The target is a 6-O-methylguanine DNA methyltransferase (DNA binding domain subfamily) from Gammaproteobacteria.

Target sequence: MVAVELKQMIWQIVALIPEGKVATYGQVAKLCGYPGYARYVGQTLKQLPKDTLLPWHRVINAKGKIAFPVNTQAFQSQAMRLHDEGVKVIAGSISLKQYAWDGIVSEP

Starting nanobody, numbered sequentially: DVQLQESGGGLVQAGGSLRLSCAASGSISSFFMIGWWRQAPGKEREFVARIFKPESTRLADSVKGRFTISIDSAENTLALQMNRLKPEDTAVYYCFAIESGLYWGQGTQVTVSS

Predicted structure:
Amino acid sequence: MVAVELKQMIWQIVALIPEGKVATYGQVAKLCGYPGYARYVGQTLKQLPKDTLLPWHRVINAKGKIAFPVNTQAFQSQAMRLHDEGVKVIAGSISLKQYAWDGIVSEP
Amino acid sequence: DVQLQESGGGLVQAGGSLRLSCAASGSISSFFMIGWWRQAPGKEREFVARIFKPESTRLADSVKGRFTISIDSAENTLALQMNRLKPEDTAVYYCFAIESGLYWGQGTQVTVSS
């Protein structure tokens, strides 16, 4: 079933995001072969158990922002996890130029 | 570490065809995912096609009906058959794979003239 395959692909790709790097929901969707499915990626990650070891905190929106509302524990948890990995979070924003996962850019 | 090497790029007239190949270190049949992305000048890299194991294929809407992706297990290569090429298909085409990590080839230039 397409939904089961896509969920598995999302999990595997998110698991590969290196510590200290971030990816956008749209980037994860494109890597799965489903450009335009950013919302589905977000929904899939929201369904993860609270004790998951999957690094969901490394996925942010296309504006470089944490997608949770600022006044929530989810926002604070994601910001803290990113900070602990050396990713600067300033007013909920992360520099995609500095921290975006480079797996898609040209050769070093 | 997986090493990927593309070949088969070149200059072709609009309406023509090209076949790209990607040679891999290690058995392609064991990879979790393998496929193609492309990057036109001044644009972000975009998804073209991939095979998700065991045999689930997906192509971008812009190339459906014109491009075909396949694995040649005997040669241990991934192929992209590109038909009815258009100038907007002009790009560097990259092979990518997911196995123990995310791996990219060096890219091969495809230029489609009008």
């Amino acid at each position: 079933m397409v939904a089961v395959e896509l969920k598995q692909m999302i999990w595997q790709i998110v698991a590969l995001i290196p510590e200290g790097k971030v990816a956008t929901y749209g980037q994860v969707a494109k890597l799965c072969g489903y450009p335009g499915y950013a919302r589905y990626v977000g929904q899939t990650l929201k369904q993860l158990p609270k004790d998951t070891l999957l690094p969901w905190h490394r996925v942010i929106n296309a504006k470089g922002k944490i997608a949770f509302p600022v006044n929530t524990q989810a926002f604070q948890s994601q910001a803290m996890r990113l900070h602990d990995e050396g990713v600067k979070v300033i007013a909920g924003s992360i520099s995609l130029k500095q921290y975006a996962w480079d797996g898609i850019v040209s050769e070093p | 570490d997986v090493q990927l090497q593309e070949s088969g790029g070149g200059l072709v007239q609009a309406g023509g065809s090209l076949r790209l190949s990607c040679a891999a270190s290690g058995s392609i049949s064991s990879f979790f995912m393998i496929g193609w992305w492309r990057q036109a000048p001044g644009k972000e890299r975009e998804f073209v096609a991939r095979i998700f194991k065991p045999e689930s294929t997906r192509l971008a809407d812009s190339v459906k009906g014109r491009f075909t992706i396949s694995i040649d297990s005997a040669e241990n290569t991934l192929a992209l058959q590109m038909n009815r090429l258009k100038p907007e298909d002009t790009a560097v085409y990259y092979c990518f794979a997911i196995e123990s990590g995310l791996y990219w080839g060096q890219g091969t230039q495809v230029t489609v003239s009008s």

All structures and outcomes here are computed predictions, not measurements.

## Valine at 102

In the binder's CDR3, L102 rests against target W101 and G103. What does the replacement L102->V do?

Result: Predicted binding is sharply reduced, and the starting design remains the parent. The mutant has no reliable pose, perhaps because valine, one carbon shorter, cannot reach far enough toward this target loop.

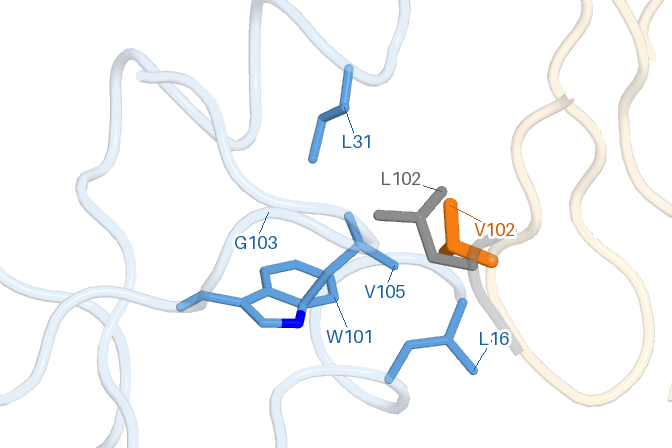
L102->V near target W101 and G103, with the old side chain gray, the new one orange and target residues blue. Only one of the repeated predictions is pictured each time, with dashes for its possible hydrogen bonds; the description keeps to bonds found in a majority of the models.

## Tyrosine at 58

R58 in CDR2 lies along target G33 and Y34 and hydrogen-bonds to the G33 backbone. How does R58->Y fare?

Result: A large predicted loss, with no dependable placement on the target. A rigid ring probably cannot reproduce arginine's flexible reach to the backbone.

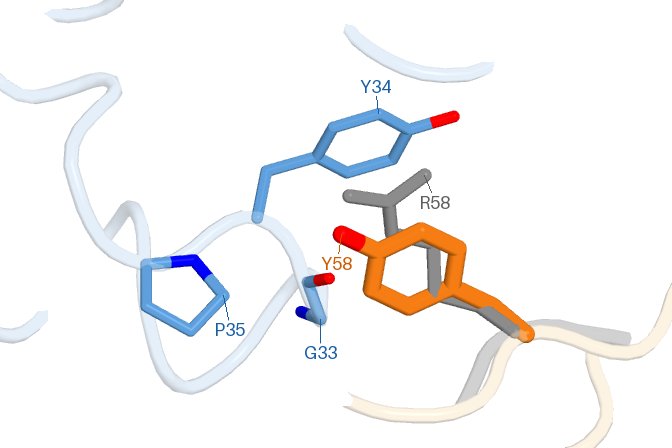
R58->Y overlaid on the parent's pose, beside target G33, Y34 and P35.

## Tyrosine at 52, glycine at 54

CDR2's F52 sits against E5 and M9 on a target helix, while binder P54 makes no lasting contact. What comes of F52->Y/P54->G?

Result: The mutant outperforms in silico and becomes the parent. Y52 keeps both contacts and adds a hydrogen bond to target Q12. That bond plausibly helps, though glycine may also contribute by relaxing the loop.

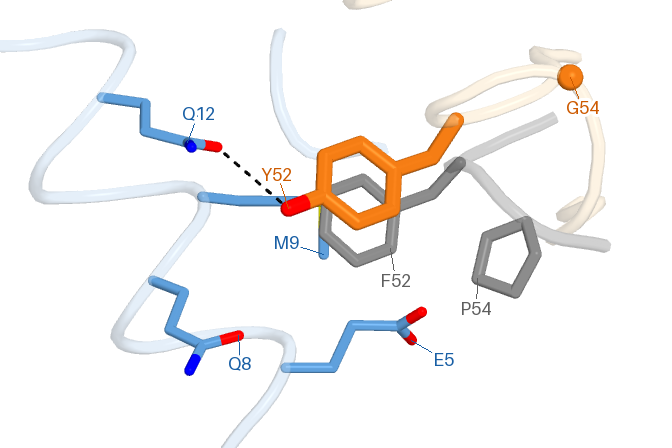
F52->Y/P54->G with target E5, Q8, M9 and Q12.

## Threonine at 56, leucine at 58

Also in CDR2, S56 hydrogen-bonds to target E5, and R58 to the backbone of target G33. What is the effect of S56->T/R58->L?

Result: Predicted binding falls steeply, and no convincing complex forms. Threonine keeps a hydroxyl whereas leucine's side chain cannot hydrogen-bond, making position 58 the likelier cause.

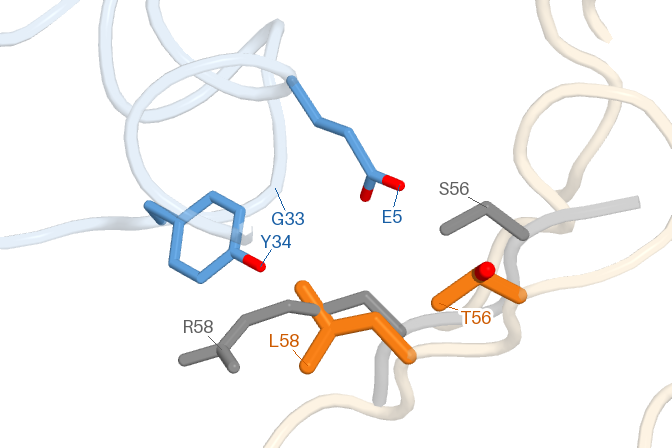
S56->T/R58->L with target E5, G33 and Y34.

## Leucine at 31, isoleucine at 102

The binder's F31, in CDR1, has no stable partner, while L102 now touches target L31 and W101. Does F31->L/L102->I make a difference?

Result: Predicted binding is essentially unchanged, so the parent stays. Binder position 31 remains unengaged, and I102 meets the same two residues, as suits a hydrophobic side chain of equal size.

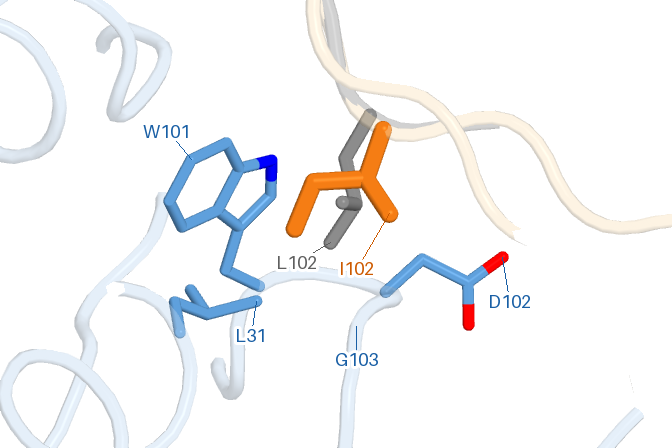
L102->I with target L31, W101 and G103.

## Threonine at 32, lysine at 52

CDR1's F32 covers target M9, Q12 and I13, and Y52 engages E5, M9 and Q12 on the same helix. What happens with F32->T/Y52->K?

Result: This pair is expected to reduce affinity greatly, and its pose is uncertain. Removing both rings probably strips too much hydrophobic cover from target M9.

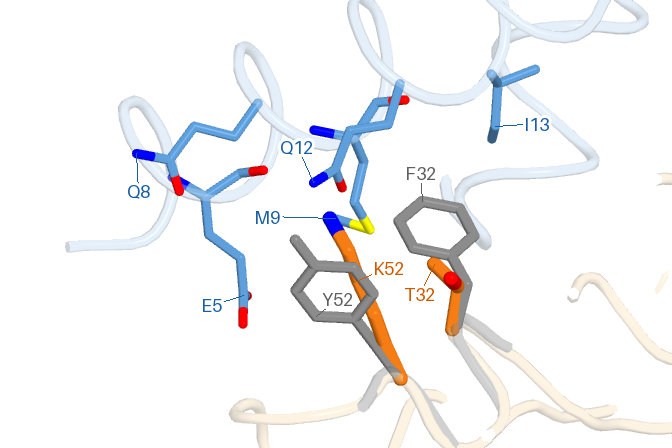
F32->T/Y52->K overlaid on the parent's pose, with target E5, M9, Q12 and I13.

## Arginine at 52, leucine at 58, aspartate at 102

Binder Y52 meets the target helix, R58 the G33 loop, and L102 target L31 and W101. How does Y52->R/R58->L/L102->D compare?

Result: It underperforms badly in silico and finds no settled pose. Any of the three could be responsible, since two bring charge to hydrophobic contacts and the other removes a hydrogen bond to the backbone.

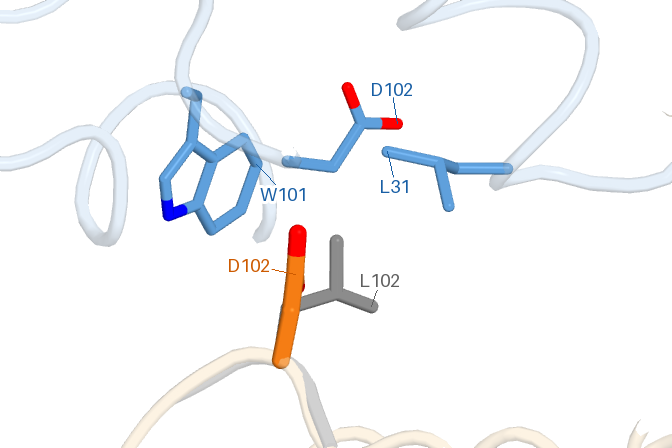
L102->D overlaid on the parent's pose, near target L31, W101 and D102.

## Serine at 52, arginine at 102

Y52 lies over target E5 and M9, and L102 against target L31 and W101. What about Y52->S/L102->R?

Result: The predicted loss is large, with no trustworthy pose. Serine is probably too small to replace the ring, and arginine may be too polar for leucine's site, but their effects cannot be separated.

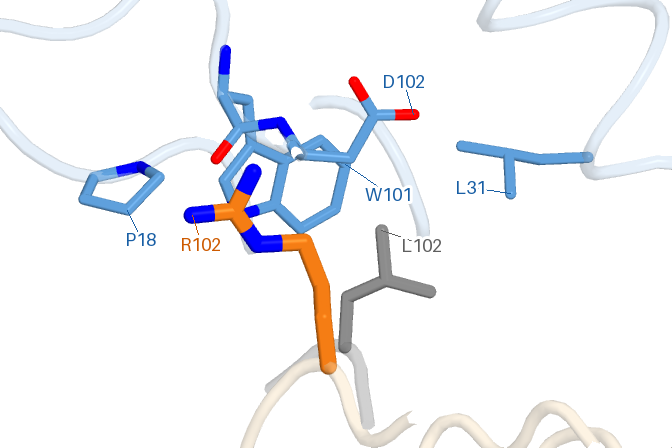
L102->R overlaid on the parent's pose, near target P18, L31 and W101.

## Lysine at 50

R50 in CDR2 donates a hydrogen bond to the backbone of target C32. What follows from R50->K, which keeps the charge?

Result: Predicted binding is greatly reduced, and the binder cannot be placed reliably. Charge alone seems insufficient, and arginine's flat, hydrogen-bonding tip may fit where lysine's amine does not.

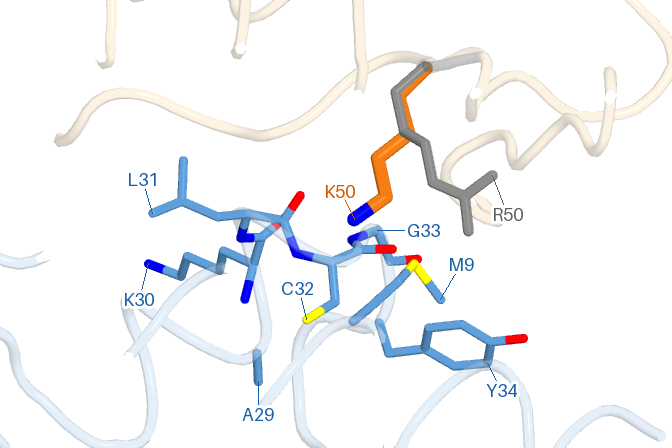
R50->K overlaid on the parent's pose, with target M9, C32 and G33.

## Aspartate at 52

Y52 contacts target E5 and M9 and hydrogen-bonds to Q12. What does Y52->D do on its own?

Result: A steep predicted loss, without a well-defined complex. Aspartate gives up the ring and would bring a negative charge near target E5, both probably costly.

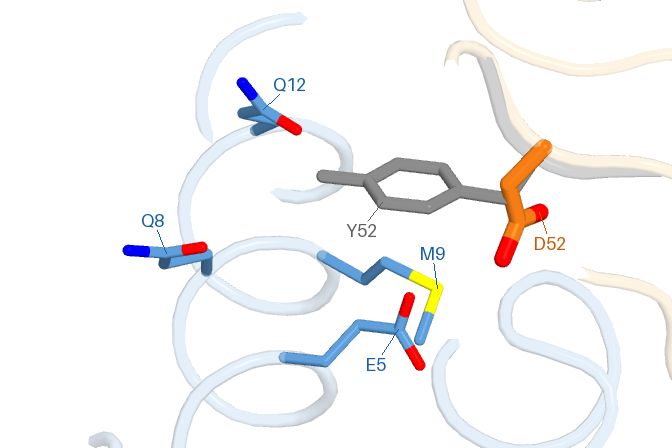
Y52->D overlaid on the parent's pose, with target E5, M9 and Q12.

## Leucine at 32, lysine at 101, isoleucine at 102

F32 touches target M9, Q12 and I13. In CDR3, G101 has no regular contact, and L102 meets target L31 and W101. How does F32->L/G101->K/L102->I fare?

Result: Predicted binding is greatly improved, and this mutant becomes the parent. I102 adds target G103 and I104, L32 touches only Q12, and K101 has no steady partner. Broader packing on the target loop may help, but L102->I brought no gain alongside F31->L, so the credit belongs to the combination.

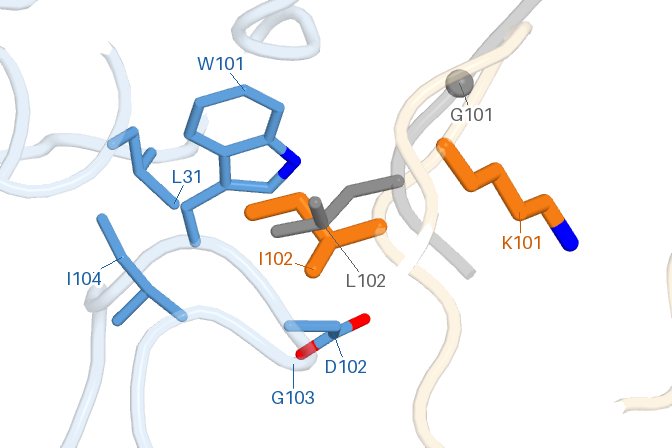
G101->K/L102->I with target L31, W101, G103 and I104.

## Asparagine at 100

S100 in CDR3 only grazes target L16. Does S100->N matter?

Result: The mutant underperforms the parent in silico. N100 still brushes L16, but binder I98 loses target L31 and binder I102 loses target I104. The larger side chain may nudge CDR3 out of position.

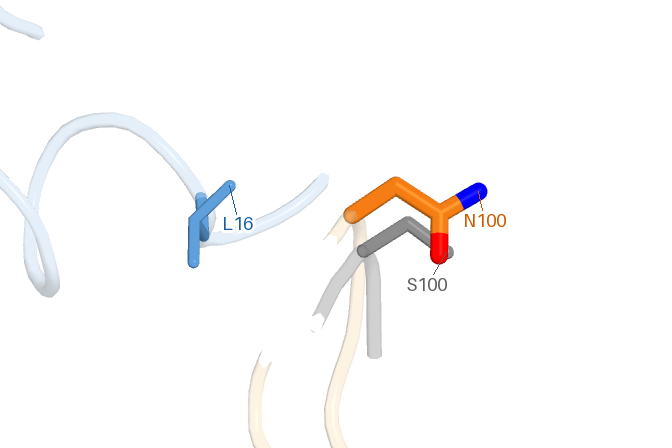
S100->N beside target L16.

## Serine at 58, arginine at 98

R58 holds the target's G33 loop, while CDR3's I98 nestles against target I13 and L31. What comes of R58->S/I98->R?

Result: Expected affinity drops sharply, and no clear pose emerges. Serine is probably too short to reach the target backbone, and arginine would put charge on a hydrophobic patch. Either could be enough.

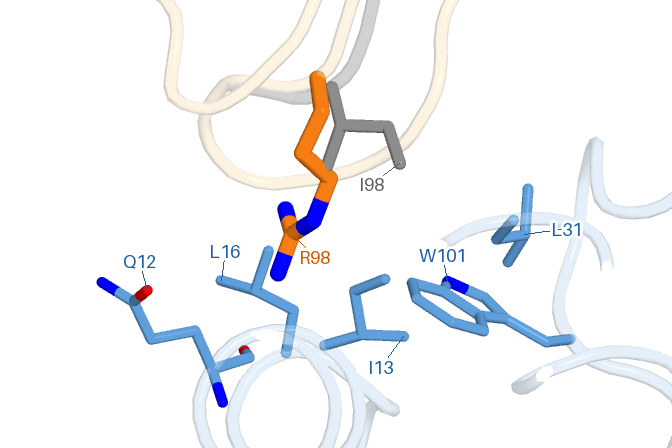
I98->R overlaid on the parent's pose, with target I13, L16 and L31.

## Leucine at 96

F96, at the base of CDR3, makes only glancing contact with target L31. What is the effect of F96->L?

Result: A predicted gain, and the replacement is carried forward. L96 touches that residue just as lightly, so the contacts do not explain the improvement.

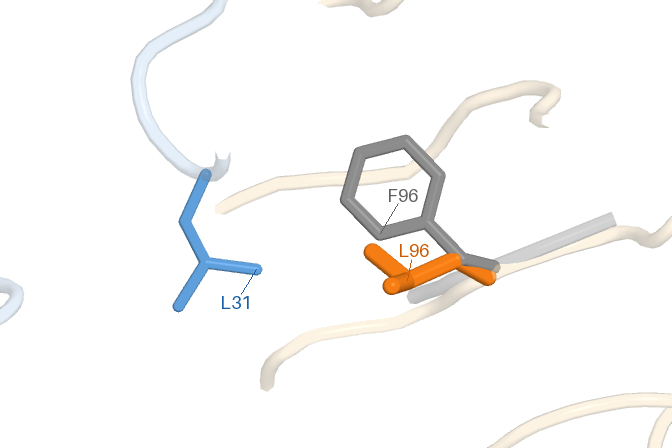
F96->L beside target L31.

## Histidine at 32

In this parent, binder L32 leans on target Q12 and I13. How does L32->H compare?

Result: Predicted binding is much reduced. The pose shifts, with H32 moving to target L16, R50 bonding to Q12, and Y52 settling against both. Meanwhile binder M33 loses target C32, and framework W37 loses target K30 and V105. The polar ring may suit the original site poorly, and the new contacts apparently do not compensate.

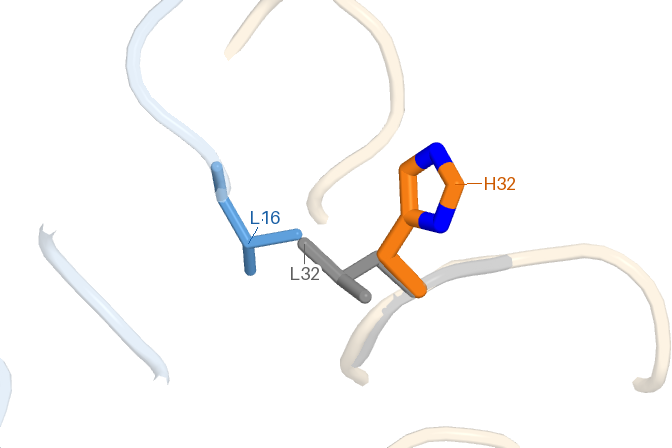
L32->H near target L16, with the parent overlaid on the new pose.

## Arginine at 33, phenylalanine at 52, leucine at 102

CDR1's M33 sits among target M9, I13 and C32, Y52 bonds to target Q12, and I102 lines target W101, G103 and I104. What happens with M33->R/Y52->F/I102->L?

Result: It underperforms by a wide margin in silico, lacking a credible pose. Both F52 and L102 were accommodated in the starting design, so suspicion falls mainly on a charge in methionine's hydrophobic site.

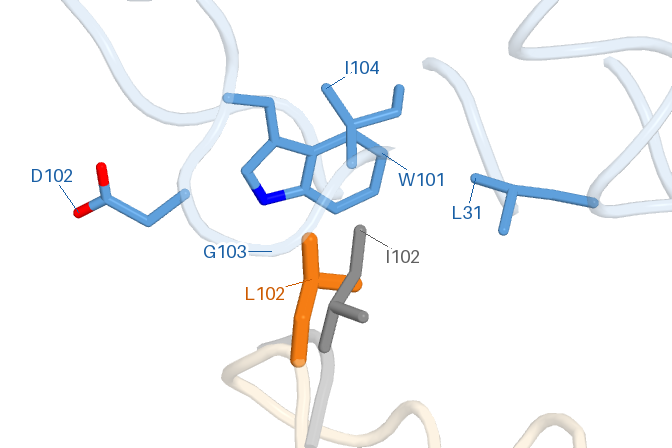
I102->L overlaid on the parent's pose, with target W101, G103 and I104.

## Threonine at 52, valine at 98

Y52 spans target E5, M9 and Q12, and I98 bridges target I13 and L31. What does shrinking both, Y52->T/I98->V, do?

Result: A large predicted loss. T52 keeps only M9, and V98 touches target W101 instead. Binder M33 loses target M9, I13 and C32, which suggests a loosened hydrophobic center. New contacts, including a salt bridge from R50 to target E5, do not appear to offset that.

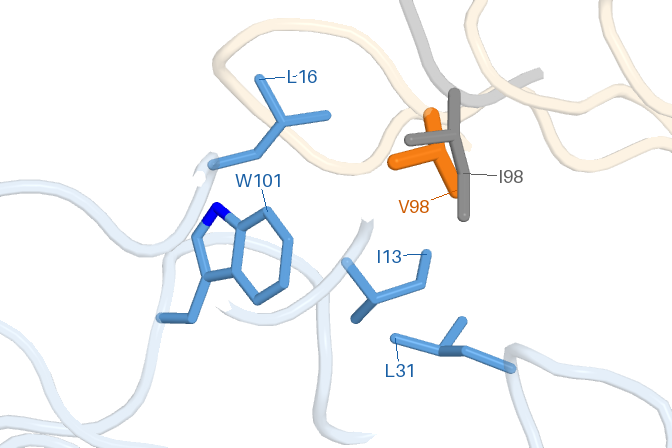
I98->V with target I13, L16, L31 and W101.

## Aspartate at 99, threonine at 100 and 102

In CDR3, E99 and S100 skim target L16, while I102 rests on the target's W101 loop. How does E99->D/S100->T/I102->T fare?

Result: These replacements are expected to reduce affinity severely, and the pose is unresolved. Threonine at 102 is as short as valine and more polar, making it a plausible cause, though the other two may contribute.

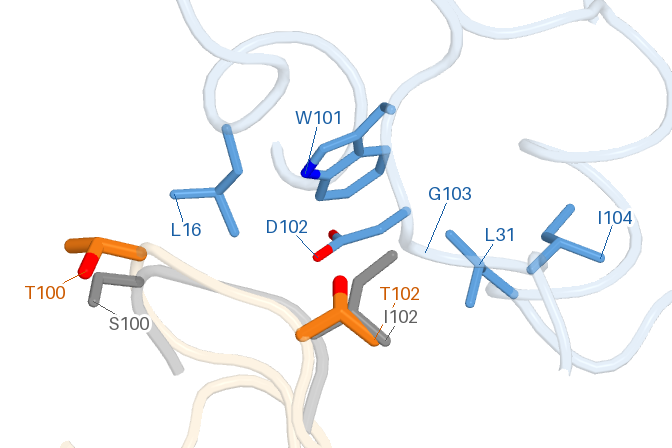
S100->T/I102->T with target L16, W101, G103 and I104.

## Tryptophan at 50

R50 touches target M9 and hydrogen-bonds to the backbone of target C32. What follows from R50->W?

Result: Predicted binding is strongly reduced. W50 keeps both interactions and also presses on C32, while binder R45 and I102 gain contacts with target S106 and L31, respectively. However, binder M33 loses target I13 and C32, and W37 loses target K30. The bulky ring may wedge its neighbors away.

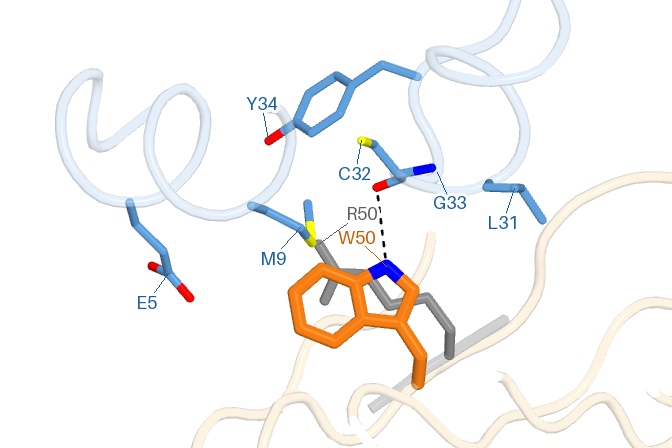
R50->W with target M9, L31, C32 and G33.

## What the target wants

The best design carries F32->L/F52->Y/P54->G/F96->L/G101->K/L102->I. It far outperforms the start in silico, with a confidently predicted interface.

Final sequence: DVQLQESGGGLVQAGGSLRLSCAASGSISSFLMIGWWRQAPGKEREFVARIYKGESTRLADSVKGRFTISIDSAENTLALQMNRLKPEDTAVYYCLAIESKIYWGQGTQVTVSS

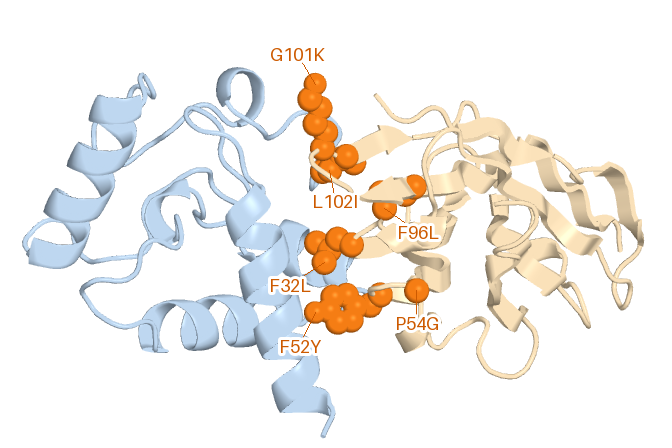
The final complex, with the target pale blue, the binder pale orange and side chains that differ from the start as orange spheres.

The predictions favor a hydrophobic center, with binder L32, M33 and I98 together covering target M9, I13, L31 and C32. At binder position 102 they favor isoleucine or leucine against the target's W101 loop. Framework W37, R45 and W104 extend the surface to target V105, and E44 forms a salt bridge with target K30, though none of these four was varied.

Around that center, the predictions favor hydrogen bonds from CDR2. Position 52 does best with an aromatic ring over target M9, and tyrosine also reaches Q12. S56 bonds to target E5, and arginines at 50 and 58 hold the target backbone at C32 and G33.

The predictions argue against replacing either arginine, shortening position 102 or losing the ring at 52. Mostly through combined replacements, they also disfavor polar or charged side chains at 32, 33, 98 and 102. A new contact is unlikely to improve predicted binding if it comes at the cost of the central packing.